Design review: a minibinder for a DUF523 domain-containing protein from Thermoprotei

Target sequence: MGDARGMKIAVVAHCILNQNTVAPGLASHKGTVESLVKLLVDKGYGIVQLPCPEATYLGMNRWWMTKNQYDTPNYRAHCRHILEPTLTLLQELTGKGAQYIVIGIKGSPSCGIYTTTKGEWRGDPSTATGTQTTKASEPGLFMEELFAQIKSKGIKEPTKVLEISHEEISKKGLPKEIANQL

Starting binder: MLEEAIRVAEKLAKQGNKAAKELLKYLYAGEVAEKDRKKFFGLLWDLAAYLQKKGEYNDADTVLHYMNAVN

All structures and outcomes described here come from model predictions, and none has been measured experimentally.

Step 1. N58->D + H65->L is predicted to strengthen binding, and the variant becomes the template. Both positions lie in the binder's fourth helix. D58 keeps the hydrogen bond that asparagine made to target N74, now through a charged carboxylate. L65 gives up the histidine's hydrogen bond to the backbone of target Y57 but still rests against target L58. A nonpolar side chain plausibly suits that leucine better, although the gain cannot be assigned to either mutation alone.

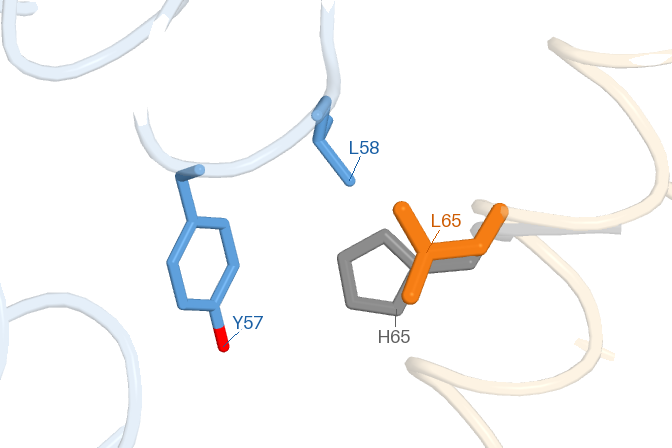
H65->L beside target Y57 and L58, with the old side chain in gray, the new one in orange and target residues in blue. Here and below, any dashes link polar atoms that lie close in one sampled model; a bond that most other predictions lack is treated as absent in the text.

Step 2. With L65->A, the modelled interface deteriorates sharply. Leucine reaches target L58, whereas alanine makes no lasting contact with the target. A methyl group is probably too short to cover this hydrophobic spot. The template keeps L65.

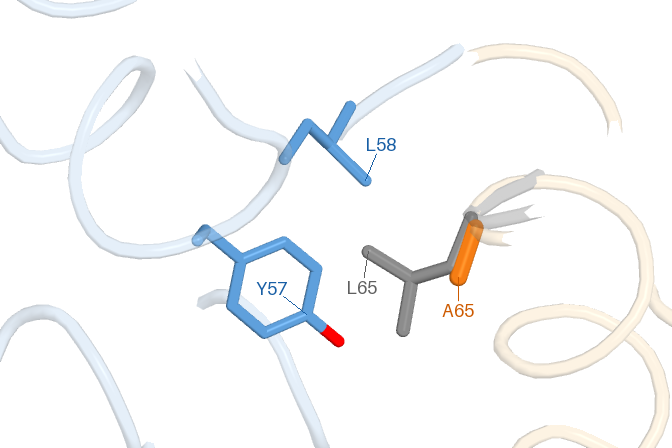
L65->A with target Y57 and L58.

Step 3. Q52->E + L64->V ranks far worse and is dropped. In the template, Q52 in the third helix hydrogen-bonds to the backbone of target Q69 and lies against target T72, while L64 in the fourth helix packs against target M65. The variant has no reliably predicted binding mode, so its contacts are unknown. Glutamate lacks glutamine's amide donor and valine has less reach than leucine; either difference, or both, could be responsible.

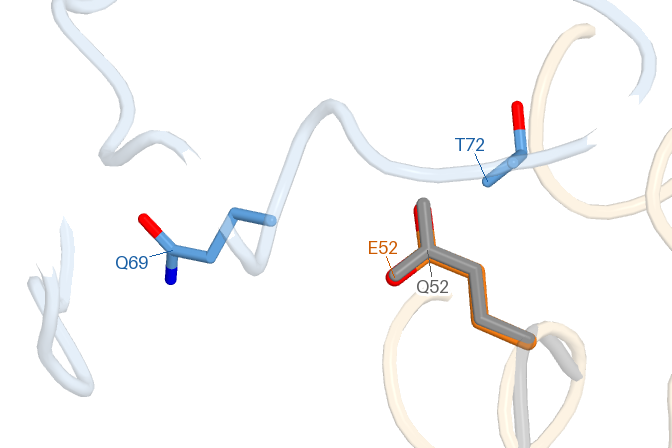
Q52->E with target Q69 and T72, the variant overlaid on the template's pose.

Step 4. W45->F + N71->F is predicted to weaken binding, so the template stands. W45, in the third helix, spans target W63, M65, R122 and G123 and hydrogen-bonds to the backbone of R122. Phenylalanine, smaller and without the indole NH, keeps W63 and M65 and finds Q69, but loses R122 and G123. At the binder's tail, N71 hydrogen-bonds to the backbone of target N61 and touches W63. F71 bonds to N61 through its own backbone, stays on W63 and adds target D124 and P125. The new packing apparently fails to repay the losses, but the two mutations cannot be judged separately.

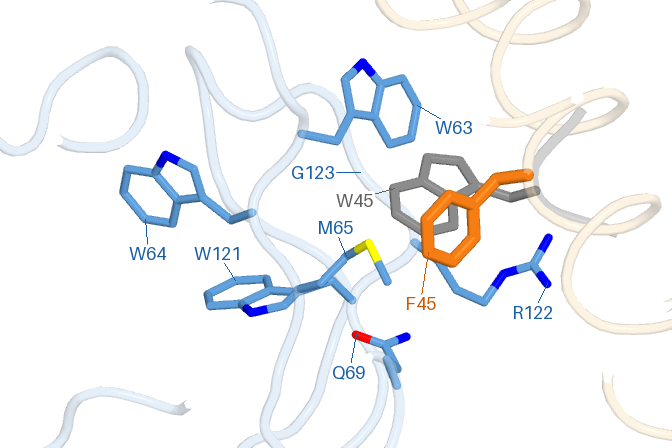
W45->F among target W63, W64, M65, Q69, W121, R122 and G123.

Step 5. Q52->Y ranks lower than the template and is set aside. Tyrosine stays on target T72 and reaches target W121, but the hydrogen bond to the Q69 backbone disappears. The effects spread: binder A48 and A49 now meet W121, and binder W45 trades its packing on target R122 for P125. The salt bridge from binder D46 to R122 breaks, as does the hydrogen bond from binder N68 to the backbone of target W63. The bulky ring seems to buy nonpolar contact at the expense of more valuable polar interactions.

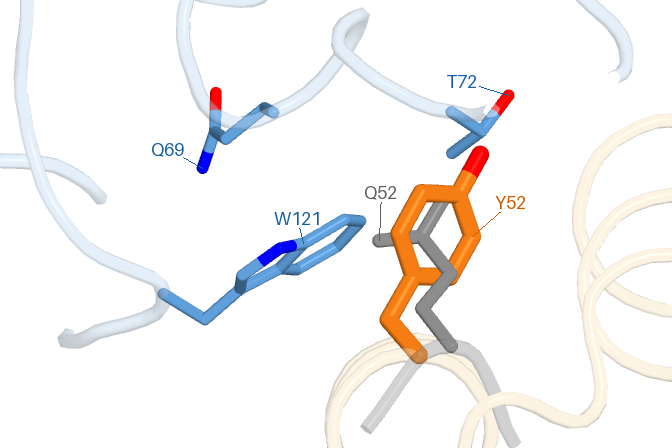
Q52->Y with target Q69, T72 and W121.

Step 6. The modelled interface improves with F41->V, which is carried into the template. This third-helix position packs against target W63 both before and after, so the contacts do not explain the gain. A compact hydrophobic side chain may simply fit more easily beside the large indole ring.

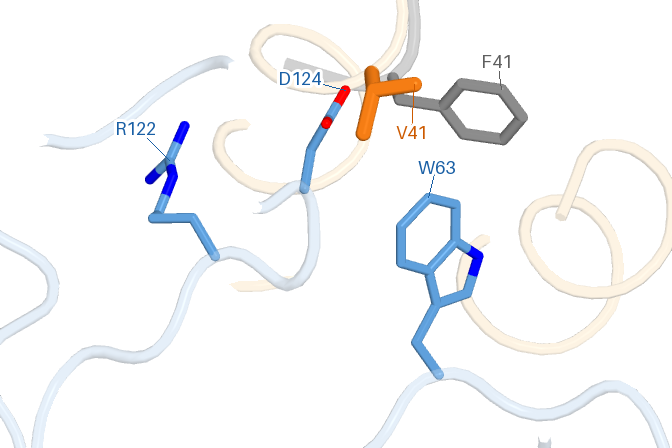
F41->V near target W63, R122 and D124.

Step 7. D61->N + N71->M ranks much lower and is not kept. Binder D61, in the fourth helix, hydrogen-bonds to target Y57 and N74 and also packs against that tyrosine. Binder N71 bonds to the backbone of target N61 and R62 and touches W63. The variant cannot be placed on the target with confidence. One mutation removes a charge and the other a polar amide, so a disturbed hydrogen-bond network is a reasonable guess, with the share of each unknown.

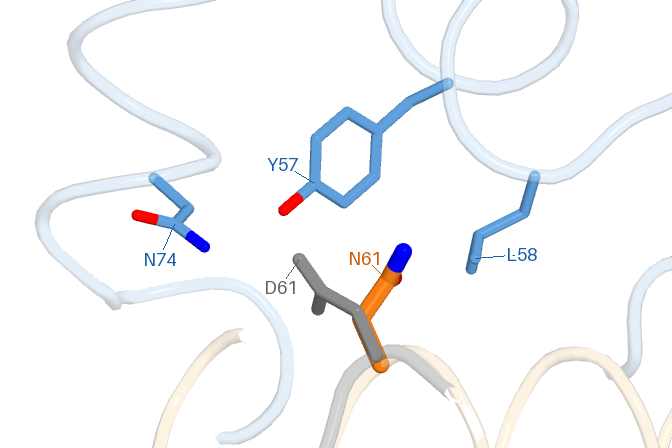
D61->N with target Y57, L58 and N74, the variant superimposed on the template's pose.

Step 8. L65->V is predicted to weaken binding, and leucine stays. Valine only grazes target L58, against which leucine packs well. It is a carbon shorter and branches next to the backbone, which makes it a poorer helix former; either property could contribute.

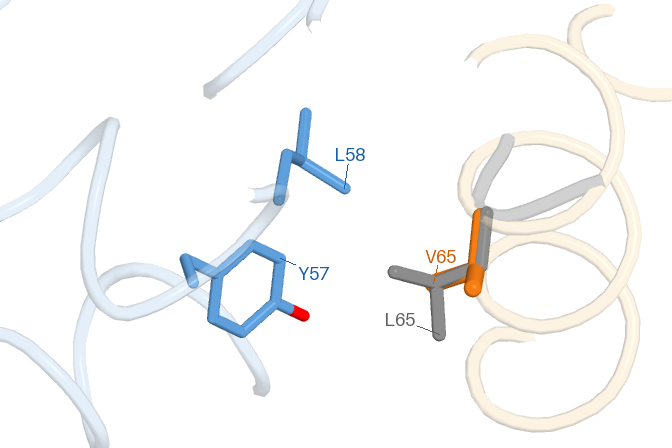
L65->V next to target Y57 and L58.

Step 9. For D46->W, the modelled interface deteriorates, leaving the template unchanged. The aspartate, in the third helix, forms a salt bridge with target R122, while tryptophan finds no stable partner on the target. Binder W45 gains contact with target P125, and binder A48 and A49 with target W121. Those same additions appear in step 5, and again they do not seem to make up for the missing charge pair.

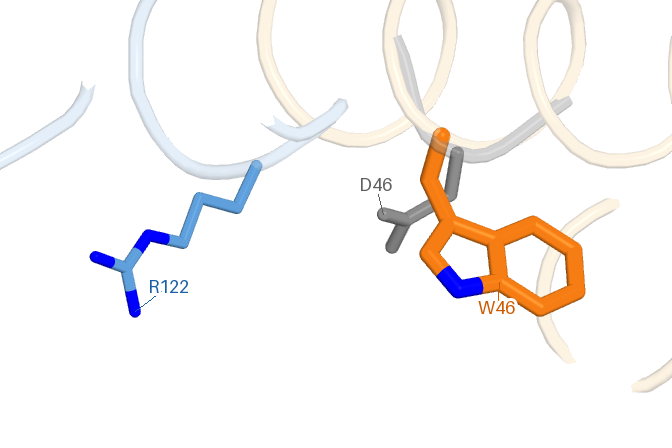
D46->W with target R122.

Step 10. Q52->H + Y57->L ranks far worse and is discarded. H52 loses glutamine's hold on target Q69 and T72 and merely brushes target N68 and D71. Binder Y57, in the fourth helix, covers target T72 and P73, but leucine retains only P73. The rest of that helix rearranges its contacts: D61 gains a hydrogen bond to target T72, L65 meets target Y57, and N68 packs on target L58 instead of bonding to its backbone. Hydrogen bonds from binder D58 to target N74 and from the binder M67 backbone to target W63 also vanish. Together the mutations appear to unseat the helix, though neither is isolated as the cause.

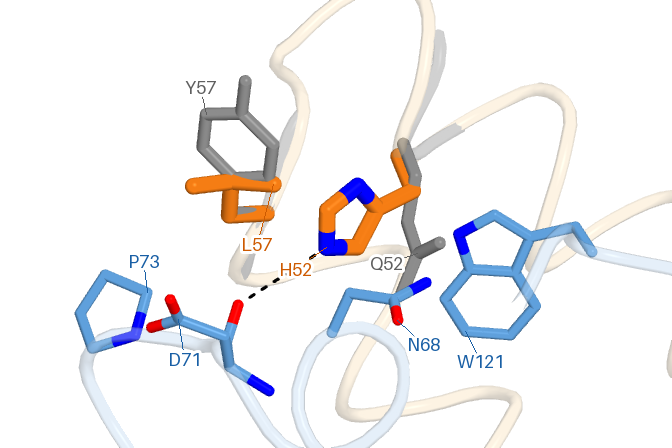
Y57->L and Q52->H with target N68, D71, P73 and W121, the old binder overlaid on the new pose.

Step 11. D61->L + L64->A is predicted to weaken binding greatly, and the template is retained. No dependable pose emerges for this variant. Leucine cannot reproduce the aspartate's hydrogen bonds to target Y57 and N74, and alanine is probably too small to replace L64 against target M65. Each position also changed in an earlier pair that lost its pose (steps 3 and 7), which suggests that they matter without establishing either one's role.

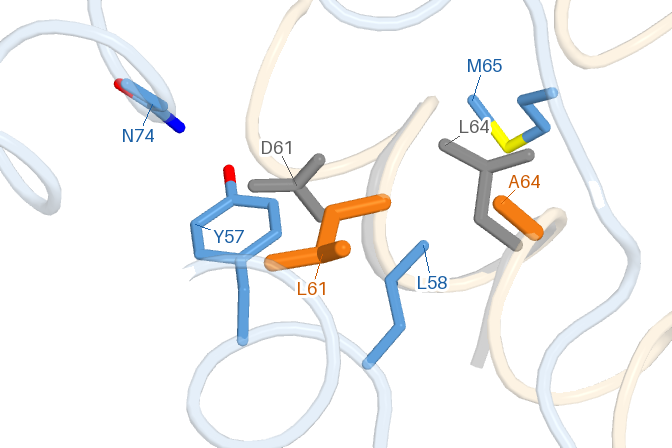
D61->L and L64->A with target Y57, L58, M65 and N74, the variant placed on the template's pose.

Step 12. L65->F ranks worse, so it is not adopted. The ring keeps target L58 and extends to target Y57, and binder N71 gains packing on target N61. However, binder D61 no longer packs against that tyrosine, and the hydrogen bonds from the binder M67 backbone to target W63 and from binder N68 to the target L58 backbone are lost. Phenylalanine may be too bulky to let its neighbours sit as they did.

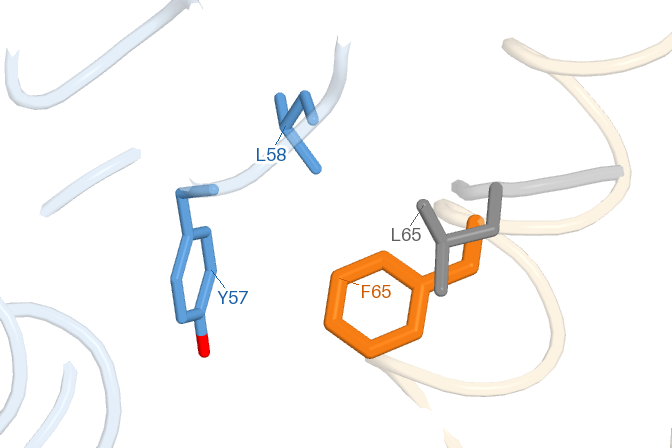
L65->F against target Y57 and L58.

Step 13. A60->Y is predicted to strengthen binding and joins the template. Alanine at this fourth-helix position has no consistent contact with the target. Tyrosine reaches across to pack on target T72 and hydrogen-bond to the backbone of target Q69. Binder Q52, which had served those residues, leaves T72 and now bonds to the backbone of target N68. The likely benefit is that an idle position starts contributing, through both its ring and its hydroxyl, while Q52 still has a partner.

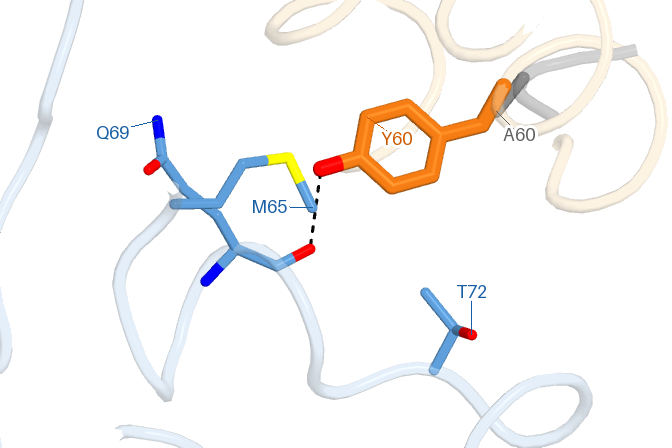
A60->Y with target M65, Q69 and T72.

Step 14. The modelled interface deteriorates with N68->H, and the template keeps asparagine. Near the end of the fourth helix, binder N68 hydrogen-bonds to the backbone of target L58 and W63 and lies against target N61 and R62. Histidine preserves the W63 bond and packs on L58, R62 and W63, but loses the L58 bond and the N61 contact. Binder M67 also loses its backbone hydrogen bond to W63, while binder W45 gains contact with target Q69. A small amide, able to donate and accept at once, seems better shaped than a ring to bridge these backbone groups.

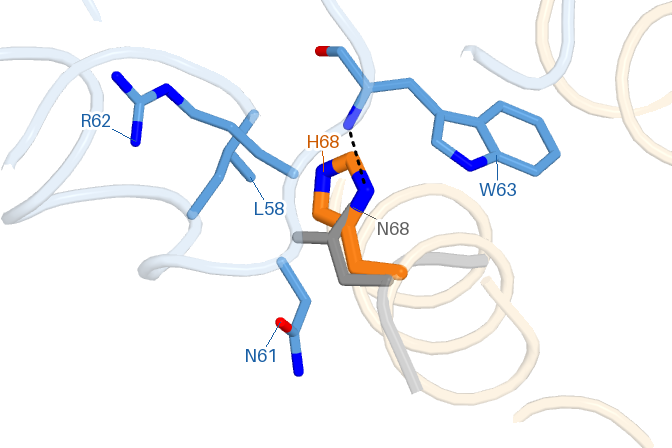
N68->H among target L58, N61, R62 and W63.

Step 15. L65->I ranks about level with the template, which keeps leucine. Isoleucine makes only light contact with target L58. Binder N71 gains a hydrogen bond to the target R62 backbone, while binder N68 loses its packing on R62 and its bond to the target W63 backbone. Valine touches L58 just as lightly yet ranks lower, so that contact alone does not explain the result. Isoleucine's leucine-like volume may be what counts.

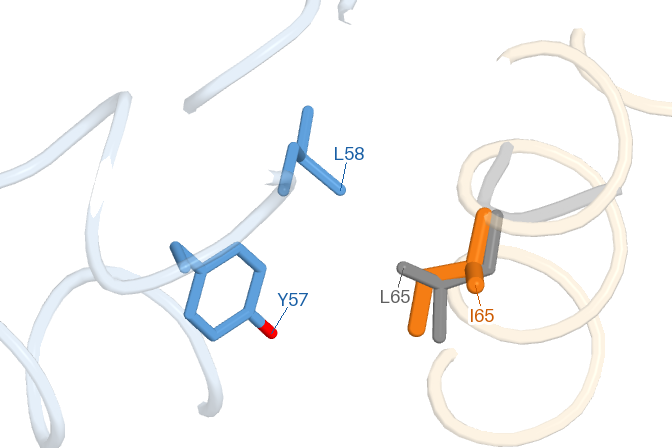
L65->I with target Y57 and L58.

The best design is the template from step 13, carrying F41->V + N58->D + A60->Y + H65->L. It ranks far higher than the starting binder, and its interface is predicted with confidence.

Final binder: MLEEAIRVAEKLAKQGNKAAKELLKYLYAGEVAEKDRKKFVGLLWDLAAYLQKKGEYDDYDTVLLYMNAVN

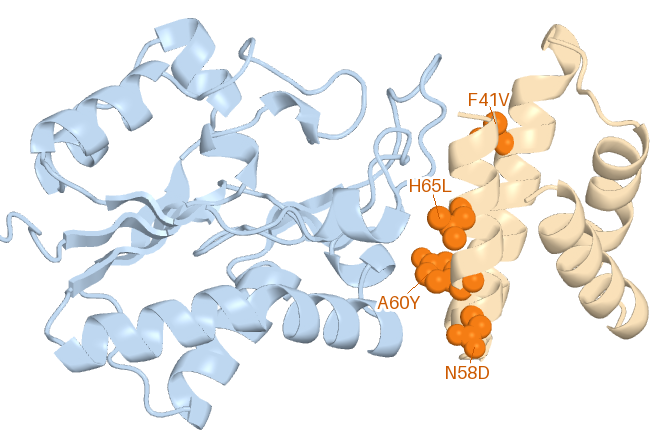
The final complex, with the target in pale blue, the binder in pale orange and the side chains that differ from the start as orange spheres.

The predictions favor a binder that combines well-sized hydrophobic side chains with polar contacts, many of them to the target's backbone. On the third helix, they prefer compact V41 to phenylalanine beside target W63, and an acidic D46 opposite target R122. W45 spans target W63, M65 and R122, and looks worth keeping, though it was only changed in a pair. Q52 supplies an amide for the backbone around target N68 and Q69.

On the fourth helix, the predictions favor Y60 for target Q69 and T72, and the small amide of N68 for the backbone of target L58 and W63. Position 65 needs a medium-sized aliphatic side chain facing target L58: leucine or isoleucine serves, valine and phenylalanine rank lower, and alanine far lower. Evidence from paired mutations alone also supports keeping binder Y57 on target T72 and P73, D58 and D61 at target N74, L64 on target M65, and N71 by target N61. The main things to avoid are shortening the side chain at 65 and adding rings at 46, 52, 65 or 68, where the extra bulk comes with lost salt bridges or hydrogen bonds. The one added ring that is predicted to help goes in at position 60, which previously had no steady contact to lose.